# Mutating a minibinder against PTS sugar transporter subunit IIA

The target is PTS sugar transporter subunit IIA from Ectothiorhodospiraceae.

Target sequence: MSLIEDILAPESVLCDVPATSRKRALQALAETLTRACEDDRLSDSGVVFDRLIEREHHGSTGIGQGCALPHACIEGVSCACAVFLQLAEGVDFDAPDGDPVDIVFGLLLPRISEEDNRRHLEVLAQIARLLSDRELRESLRSSSEPGQIRRIIVDAARKEGEEGGGSSAKG

Starting binder sequence: EEEEEEEEEEELEKKFKKLDKVEREIFIEFTFLAFNLILSGDNSPAVKERLRRRFRRYERIFERLR

Modelled complex:
Amino acid sequence: MSLIEDILAPESVLCDVPATSRKRALQALAETLTRACEDDRLSDSGVVFDRLIEREHHGSTGIGQGCALPHACIEGVSCACAVFLQLAEGVDFDAPDGDPVDIVFGLLLPRISEEDNRRHLEVLAQIARLLSDRELRESLRSSSEPGQIRRIIVDAARKEGEEGGGSSAKG
Amino acid sequence: EEEEEEEEEEELEKKFKKLDKVEREIFIEFTFLAFNLILSGDNSPAVKERLRRRFRRYERIFERLR
């Protein structure tokens, strides 16, 4: 089962995003996440932006190789939602490897119990593992079409989930 | 230079104390995941050593907050 497919709507993949700073990239992310969440209680992207900025100030969400995975817990959200942004040009995210970021994969998480947070941590870990794959990053960067980008991500996530759960079938 | 590092660690620890248990758990797990991925990647020895130093700083802070 691929949770990424459930939380990354087709409308939540944007390309050629004109952000010139980390702050502007997080603002674009907040606006898109707010639309994607489809939760009437979450109508103010400023609230989402403040939570993303607060999280980023604890330590960069850059994971290297031009990728960042901004995330935040927020009240009033009933389920996780995700957004993928391909920035028009690389932006300084204070990433640990010093590379500018052009791929921003953002995640908004419900503020709930520790048990439910474990499931959200698994989504974060899966996204990070997917983005650590050089061939996947090259495929994403060679595409400028949101539908193709989403398919690349969803297919990769589905394949990883099947390998984690399905390898015993060959016994 | 060592004094600047100690001040940065104290400021960061102060921020982490404000996180509740759920937020802290998410931050800790993400931080270890990201650093492990970068350390296992194809980076120069100088970059890797700098990242290990940052990683140990986070470990010290999280251990004190435990």

All structures and binding outcomes described here are computed predictions, and none has been measured.

## E23L and E25L

The mutant with E23L and E25L comes out behind in the prediction, so the starting binder remains the reference, meaning the best design so far. In the binder's second helix, E23 forms salt bridges with target R51 and R111, while E25 lies against target L121. Leucine cannot pair with arginine, which may account for the loss. The mutant cannot be placed reliably on the target, however, so its contacts are unknown.

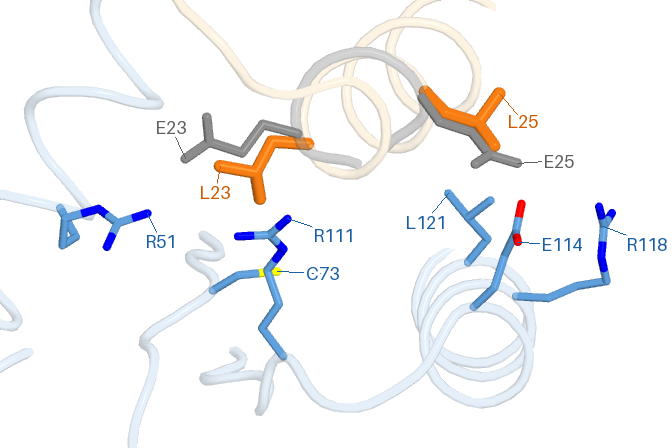
E23L and E25L near target R51, R111 and L121, with old side chains in gray, new ones in orange and target residues in blue. Throughout, dashed lines are the polar contacts of just the one model drawn; a bond that most other predictions lack is treated as absent in the text.

## D20T, L33Y and F35L

Together, D20T, L33Y and F35L are expected to hurt badly. In the reference, binder loop residue D20 pairs with target R111, L33 sits against target A125 and A128, and F35 rests on target P96. The mutant's binding position is uncertain. Losing a charge, crowding the target helix with tyrosine and removing a ring from beside the proline are all possible causes.

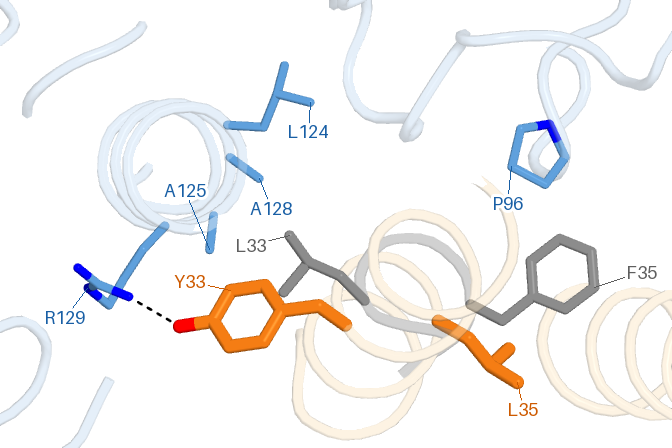
L33Y and F35L with target P96, A125 and A128.

## A34Q

With A34Q alone, the modelled interaction gets stronger, and this mutant becomes the reference. The alanine in binder helix 2 simply touches target I63. Glutamine reaches further, hydrogen bonding to the backbone of target S60 and G62 and contacting P96. Binder R50 also gains a hydrogen bond to the target P96 backbone. The likely benefit is that the glutamine amide satisfies exposed backbone groups in a target loop.

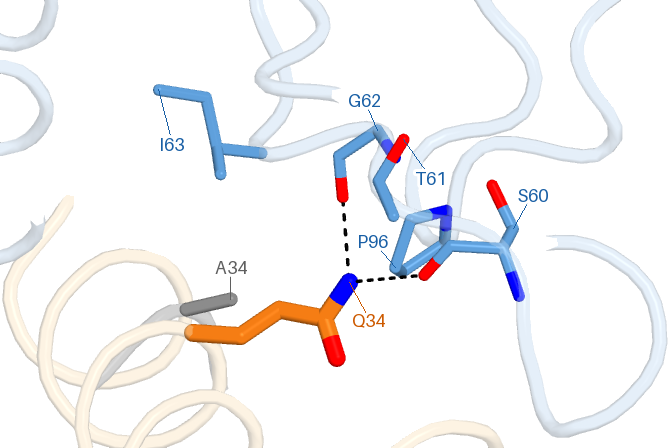
A34Q beside target S60, G62, I63 and P96.

## F30M, G41Q and N43M

The predicted effect of F30M, G41Q and N43M is strongly negative. Binder F30 nestles among target T61, I63, L69 and H71, whereas the methionine keeps H71 and otherwise meets L121 and L124. In the binder loop after helix 2, Q41 only grazes the target, and M43 swaps faint contacts with target Q65 and D97 for one with G64. This mutant cannot show which mutation does the damage.

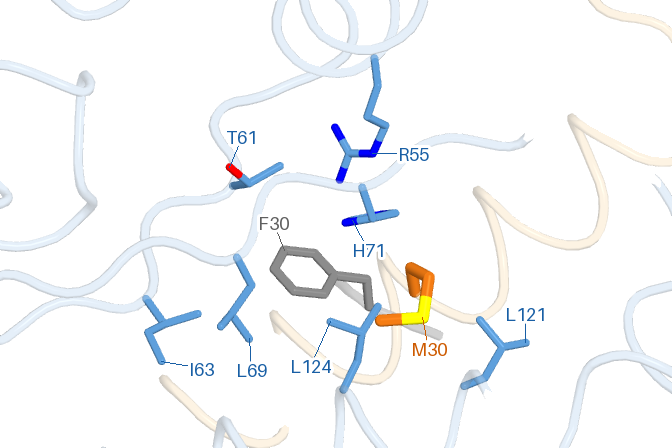
F30M among target T61, I63, L69, H71, L121 and L124.

## K21S and L37F

K21S with L37F leaves the prediction about level, and neither is kept. Binder S21 hydrogen bonds to target E114, which the lysine only leans on. Binder L37 touches target A128, while the larger phenylalanine spreads over I63, G64, Q65, L131 and S132. Meanwhile, binder V22 and Q34 lose their contacts with target E114 and P96, respectively, which may offset the broader packing.

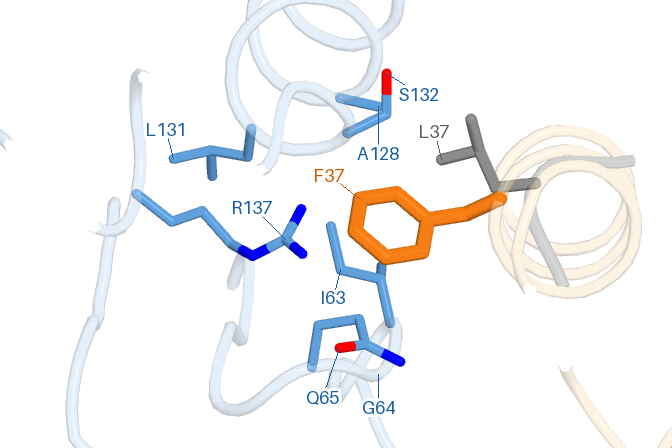
L37F with target I63, G64, Q65, A128, L131 and S132.

## F16N, I38V and R54Y

Combining F16N, I38V and R54Y makes the modelled interaction much weaker. Each removes something from a different binder helix. N16 only brushes target H58, where the phenylalanine ring packs, the shorter V38 no longer reaches target P96, and Y54 gives up the salt bridge to target D94. The binder also shifts on the target, plausibly because separate supports weaken at once.

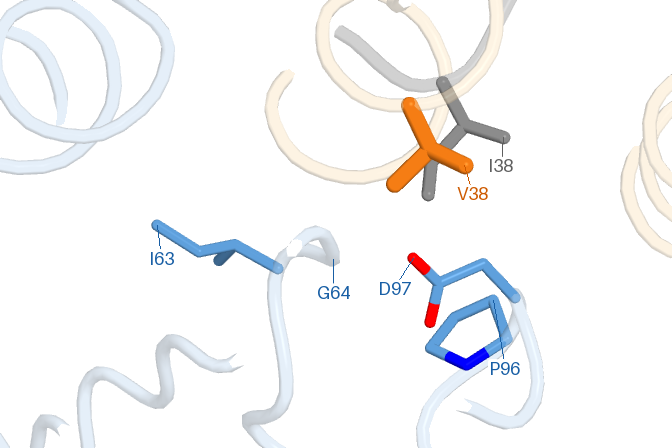
I38V near target I63, G64, P96 and D97.

## E25H, I26H and R54H

The mutant carrying E25H, I26H and R54H falls behind the reference in the prediction. Binder H26 adds hydrogen bonds to target H71 and N117, but H25 loses the glutamate's bond to N117, and H54 loses the salt bridge to target D94. Histidine is shorter than arginine and mostly uncharged, so it is a poor substitute opposite aspartate. The losses appear to outweigh the new bonds.

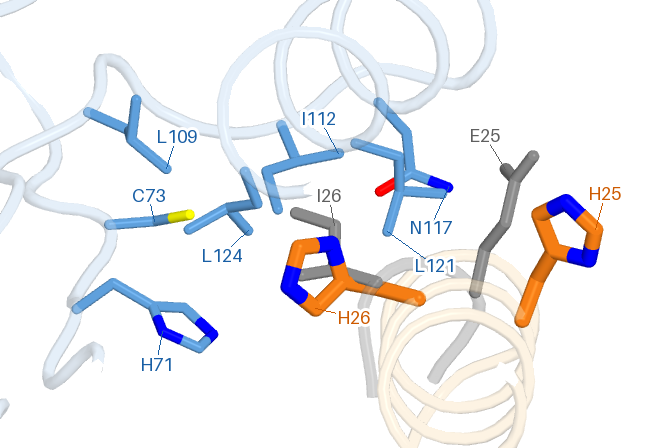
I26H and E25H with target H71, N117 and L121.

## D20P, L37Y and R50Q

D20P, L37Y and R50Q have a negative predicted effect. Binder P20 cannot keep the salt bridge to target R111, and Q50 drops the hydrogen bond to the target P96 backbone. Binder Y37 lies along target A128, R129 and S132, without reaching the I63 loop as phenylalanine does. The missing polar contacts are a reasonable explanation, although the tyrosine may contribute.

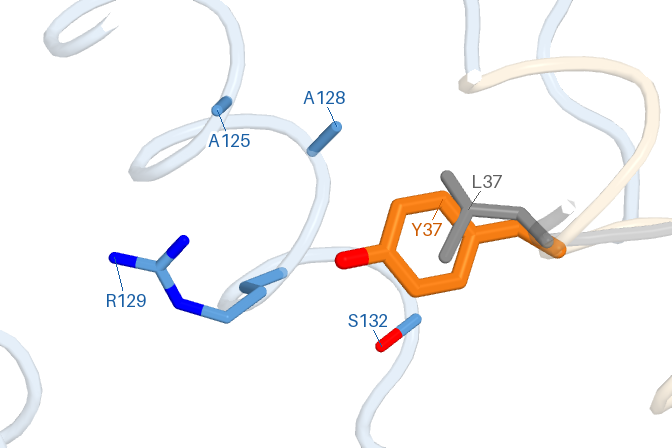
L37Y beside target A128, R129 and S132.

## V22R, L37F and G41Q

V22R, L37F and G41Q come out ahead in the prediction, and all three enter the reference. Binder F37 spans the target loop at I63, G64 and Q65 and the target helix at A128, L131 and S132. Where glycine has no lasting contact, binder Q41 rests on target Q65 and hydrogen bonds to R137 and the S132 backbone. Binder R22 meets target S113 and N117 in place of E114.

Both L37F and G41Q appear in earlier mutants that bring no gain. The ring may help seat the glutamine here, but no mutant separates their contributions from that of R22.

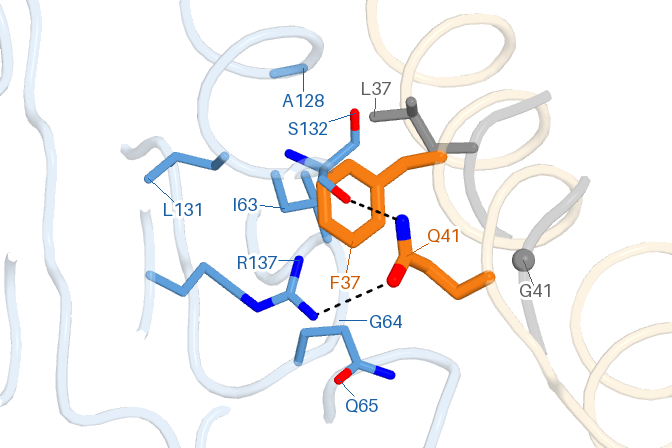
L37F and G41Q with target I63, Q65, A128, S132 and R137.

## L19I, K21R and R22V

The prediction hardly moves with L19I, K21R and R22V, so the reference stands. Binder I19 keeps the contact with target H58, R21 finds no stable partner, and V22 hydrogen bonds through its backbone to target N117. Binder I26 and Q34 gain packing, while L12 and F16 leave target H58 and R54 loses its salt bridge. These changes may balance, and arginine seems dispensable at position 22.

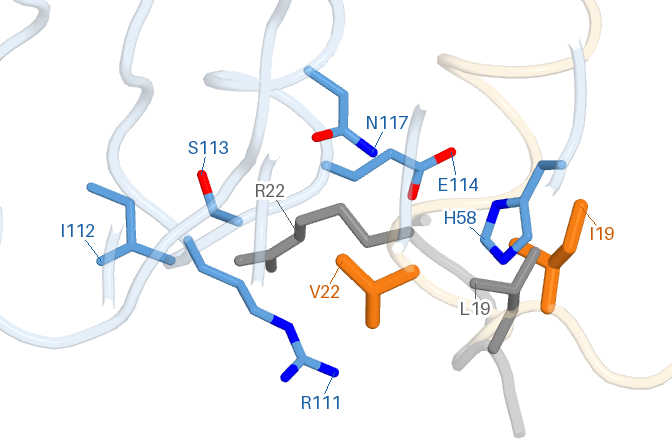
R22V and L19I with target H58, S113, E114 and N117.

## F30M and L33I

F30M and L33I strengthen the modelled interaction, and both are carried forward. Binder M30 keeps the phenylalanine's contacts with target T61, L69 and H71, though not I63. Binder I33 stays on target L124 and A125 but leaves A128. Elsewhere, binder R22 reaches target C73, and E25 hydrogen bonds to target N117.

Flexible methionine and branched isoleucine may fit this largely nonpolar surface better as a pair. F30M also belongs to the much weaker predicted mutant with G41Q and N43M, so its companions evidently matter.

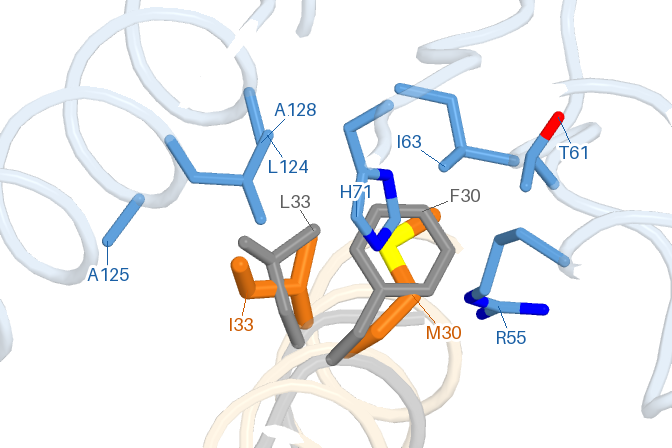
F30M and L33I among target T61, H71, L124, A125 and A128.

## S40K, N43M and V47T

S40K, N43M and V47T put the mutant far behind in the prediction. Binder K40 gains a hydrogen bond to target S132, but positions 43 and 47 both lose touch with target D97. At the other end of the interface, binder L12, K15 and F16 lose contacts with target H58, and binder R22 approaches the similarly charged target R111. Changes around the loop between helices 2 and 3 may therefore alter how the whole binder sits.

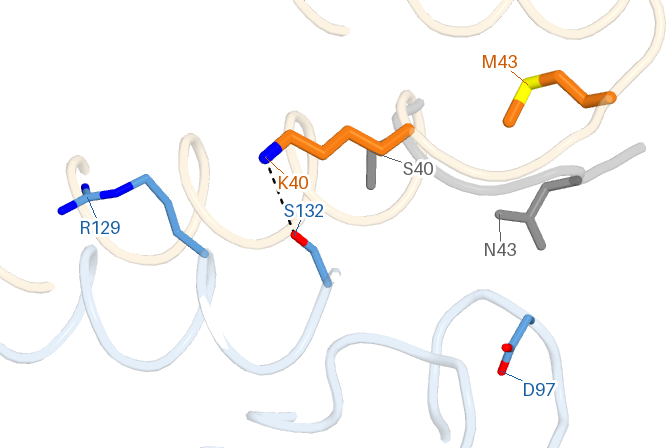
S40K and N43M near target D97, R129 and S132.

## E29A and R60K

The pair E29A and R60K is expected to hurt. Binder A29 still touches target L121, and position 60 in binder helix 3 has no lasting target contact with either side chain. These local contacts do not explain the result. Further away, binder L12, V47 and R54 lose contacts with target H58, D97 and the D94 backbone, respectively, while binder K15 gains a bond to the target H57 backbone.

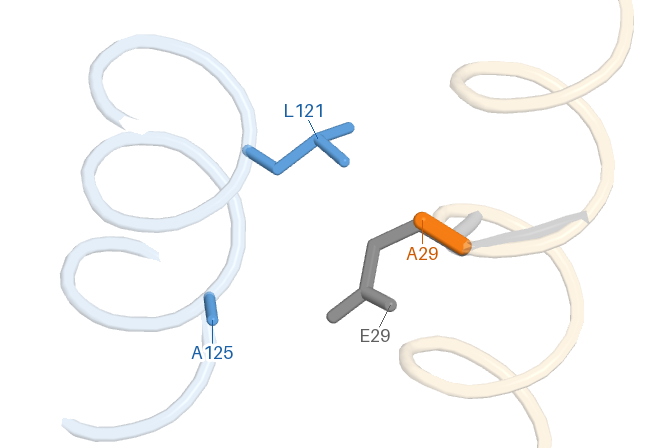
E29A with target L121 and A125.

## N43M and V47T

With just N43M and V47T, the modelled interaction again gets far weaker, so that drop does not require S40K. The same contacts with target D97 and H58 disappear, and binder R22 again sits close to target R111. Asparagine often stabilizes turns, and threonine puts a hydroxyl where valine has a methyl group. Either mutation could unsettle the start of binder helix 3.

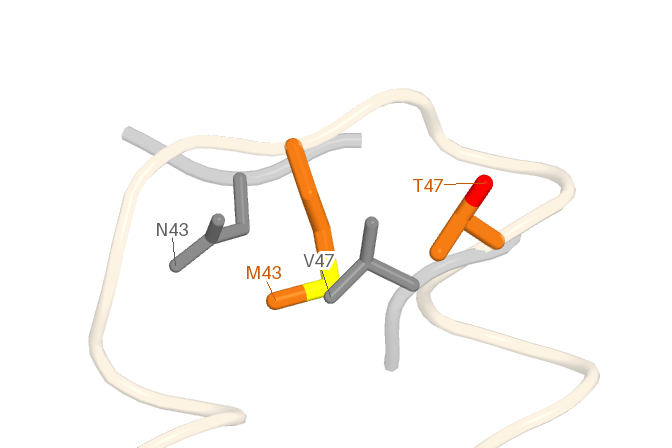
V47T and N43M, with the old binder laid onto the new pose.

## E25L

On its own, E25L has a negative predicted effect. The binder's glutamate hydrogen bonds to target N117, whereas leucine settles against target L121. Binder R22 also loses its contact with target C73. Nonpolar packing apparently does not repay the lost hydrogen bond, a reading consistent with the earlier mutants containing E25L or E25H.

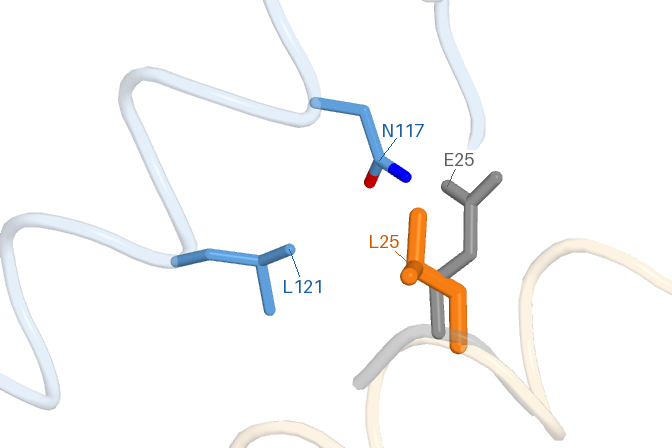
E25L beside target N117 and L121.

## I28V and F32K

I28V with F32K weakens the modelled interaction. Neither of these helix 2 positions holds a target contact before or after mutation. Even so, binder E25 and R54 lose their hydrogen bonds to target N117 and the D94 backbone. The effect is presumably indirect, since trimming one hydrophobic side chain and replacing another with a charge could disturb the binder's own packing.

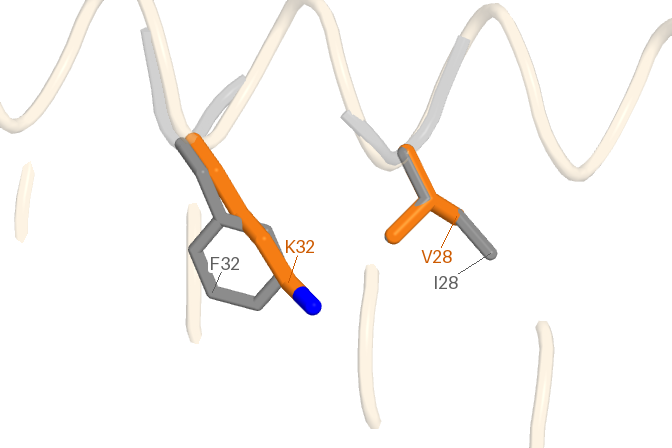
I28V and F32K on the binder, with no target residue close enough to draw.

## F32K, S40K and N43M

For F32K, S40K and N43M, the predicted effect is large and negative. None of the new side chains engages the target steadily, and the light contacts of binder S40 and N43 with target S132 and D97 vanish. Binder E23 gains a salt bridge to target R51, but helix 1 again loses contacts with target H58. Every mutant containing N43M falls far behind in the prediction, making it the leading suspect, although it is never tested alone.

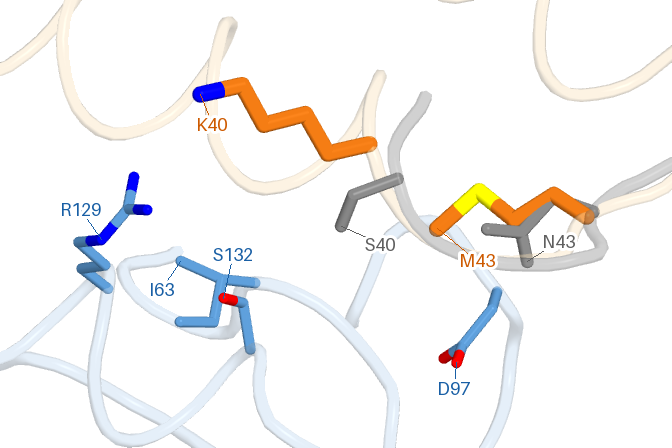
S40K and N43M with target I63, D97, R129 and S132.

## E1G, E29A and A46K

E1G, E29A and A46K make no appreciable difference to the prediction and are not adopted. Binder positions 1 and 46 have no regular target partner, and alanine at 29 preserves the contact with target L121. The glutamate's charge thus seems unnecessary. That points tentatively to R60K in the earlier E29A mutant, unless the other mutations compensate here.

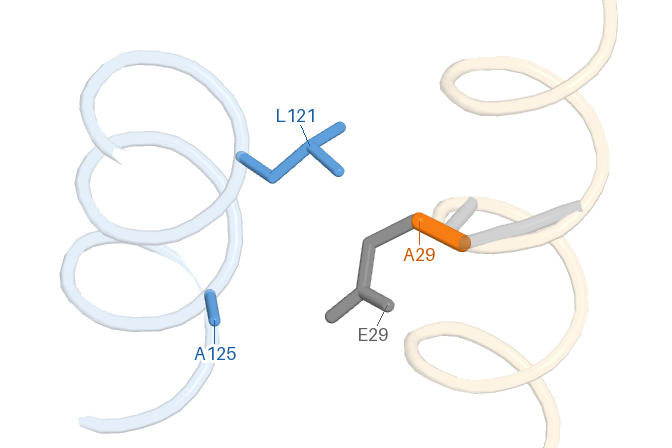
E29A next to target L121 and A125.

## The final design and what the target wants

The best design carries V22R, F30M, L33I, A34Q, L37F and G41Q. It comes out far ahead of the starting binder in the prediction, and its interface is modelled with confidence.

Final binder sequence: EEEEEEEEEEELEKKFKKLDKREREIFIEMTFIQFNFILSQDNSPAVKERLRRRFRRYERIFERLR

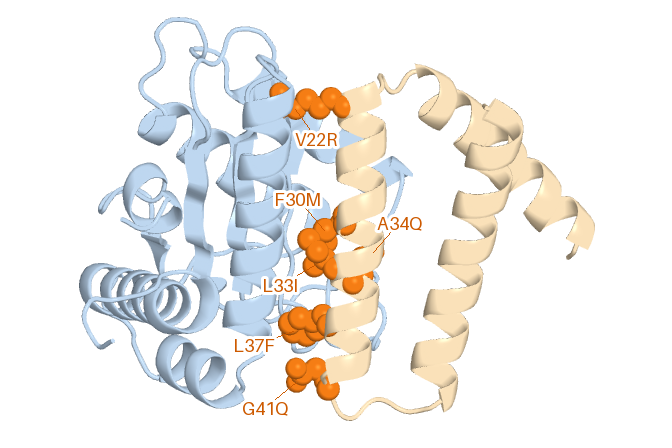
The final complex, with the target in pale blue, the binder in pale orange and side chains that differ from the start as orange spheres.

The predictions favor a binder whose second helix lays hydrophobic side chains between the target's loops and helices. Binder M30 meets target T61, L69 and H71, I26 and I33 cover target L121, L124 and A125, and aromatic F37 links the target's I63 loop to the helix around A128. Beside these, long polar side chains are preferred. Binder Q34, which bonds to the backbone of target S60 and G62, is the only gain traced to a single mutation. Binder Q41 extends the interface to target S132 and R137.

Around this center, the favored design keeps acidic D20 and E23 opposite target R111, E25 as a hydrogen bond partner for target N117, and basic R54 opposite target D94. Nonpolar binder residues L12, F16, L19 and F27 surround target H58, while I38 and L51 cover target P96. Binder positions 21, 22 and 29 appear more tolerant.

The predictions argue against leucine at binder position 25 and against combinations that strip the salt bridges, shrink F16 and I38, or put tyrosine at 33 or 37. They also favor preserving N43, V47, I28 and F32, which may support the binder's shape despite having little or no contact with the target.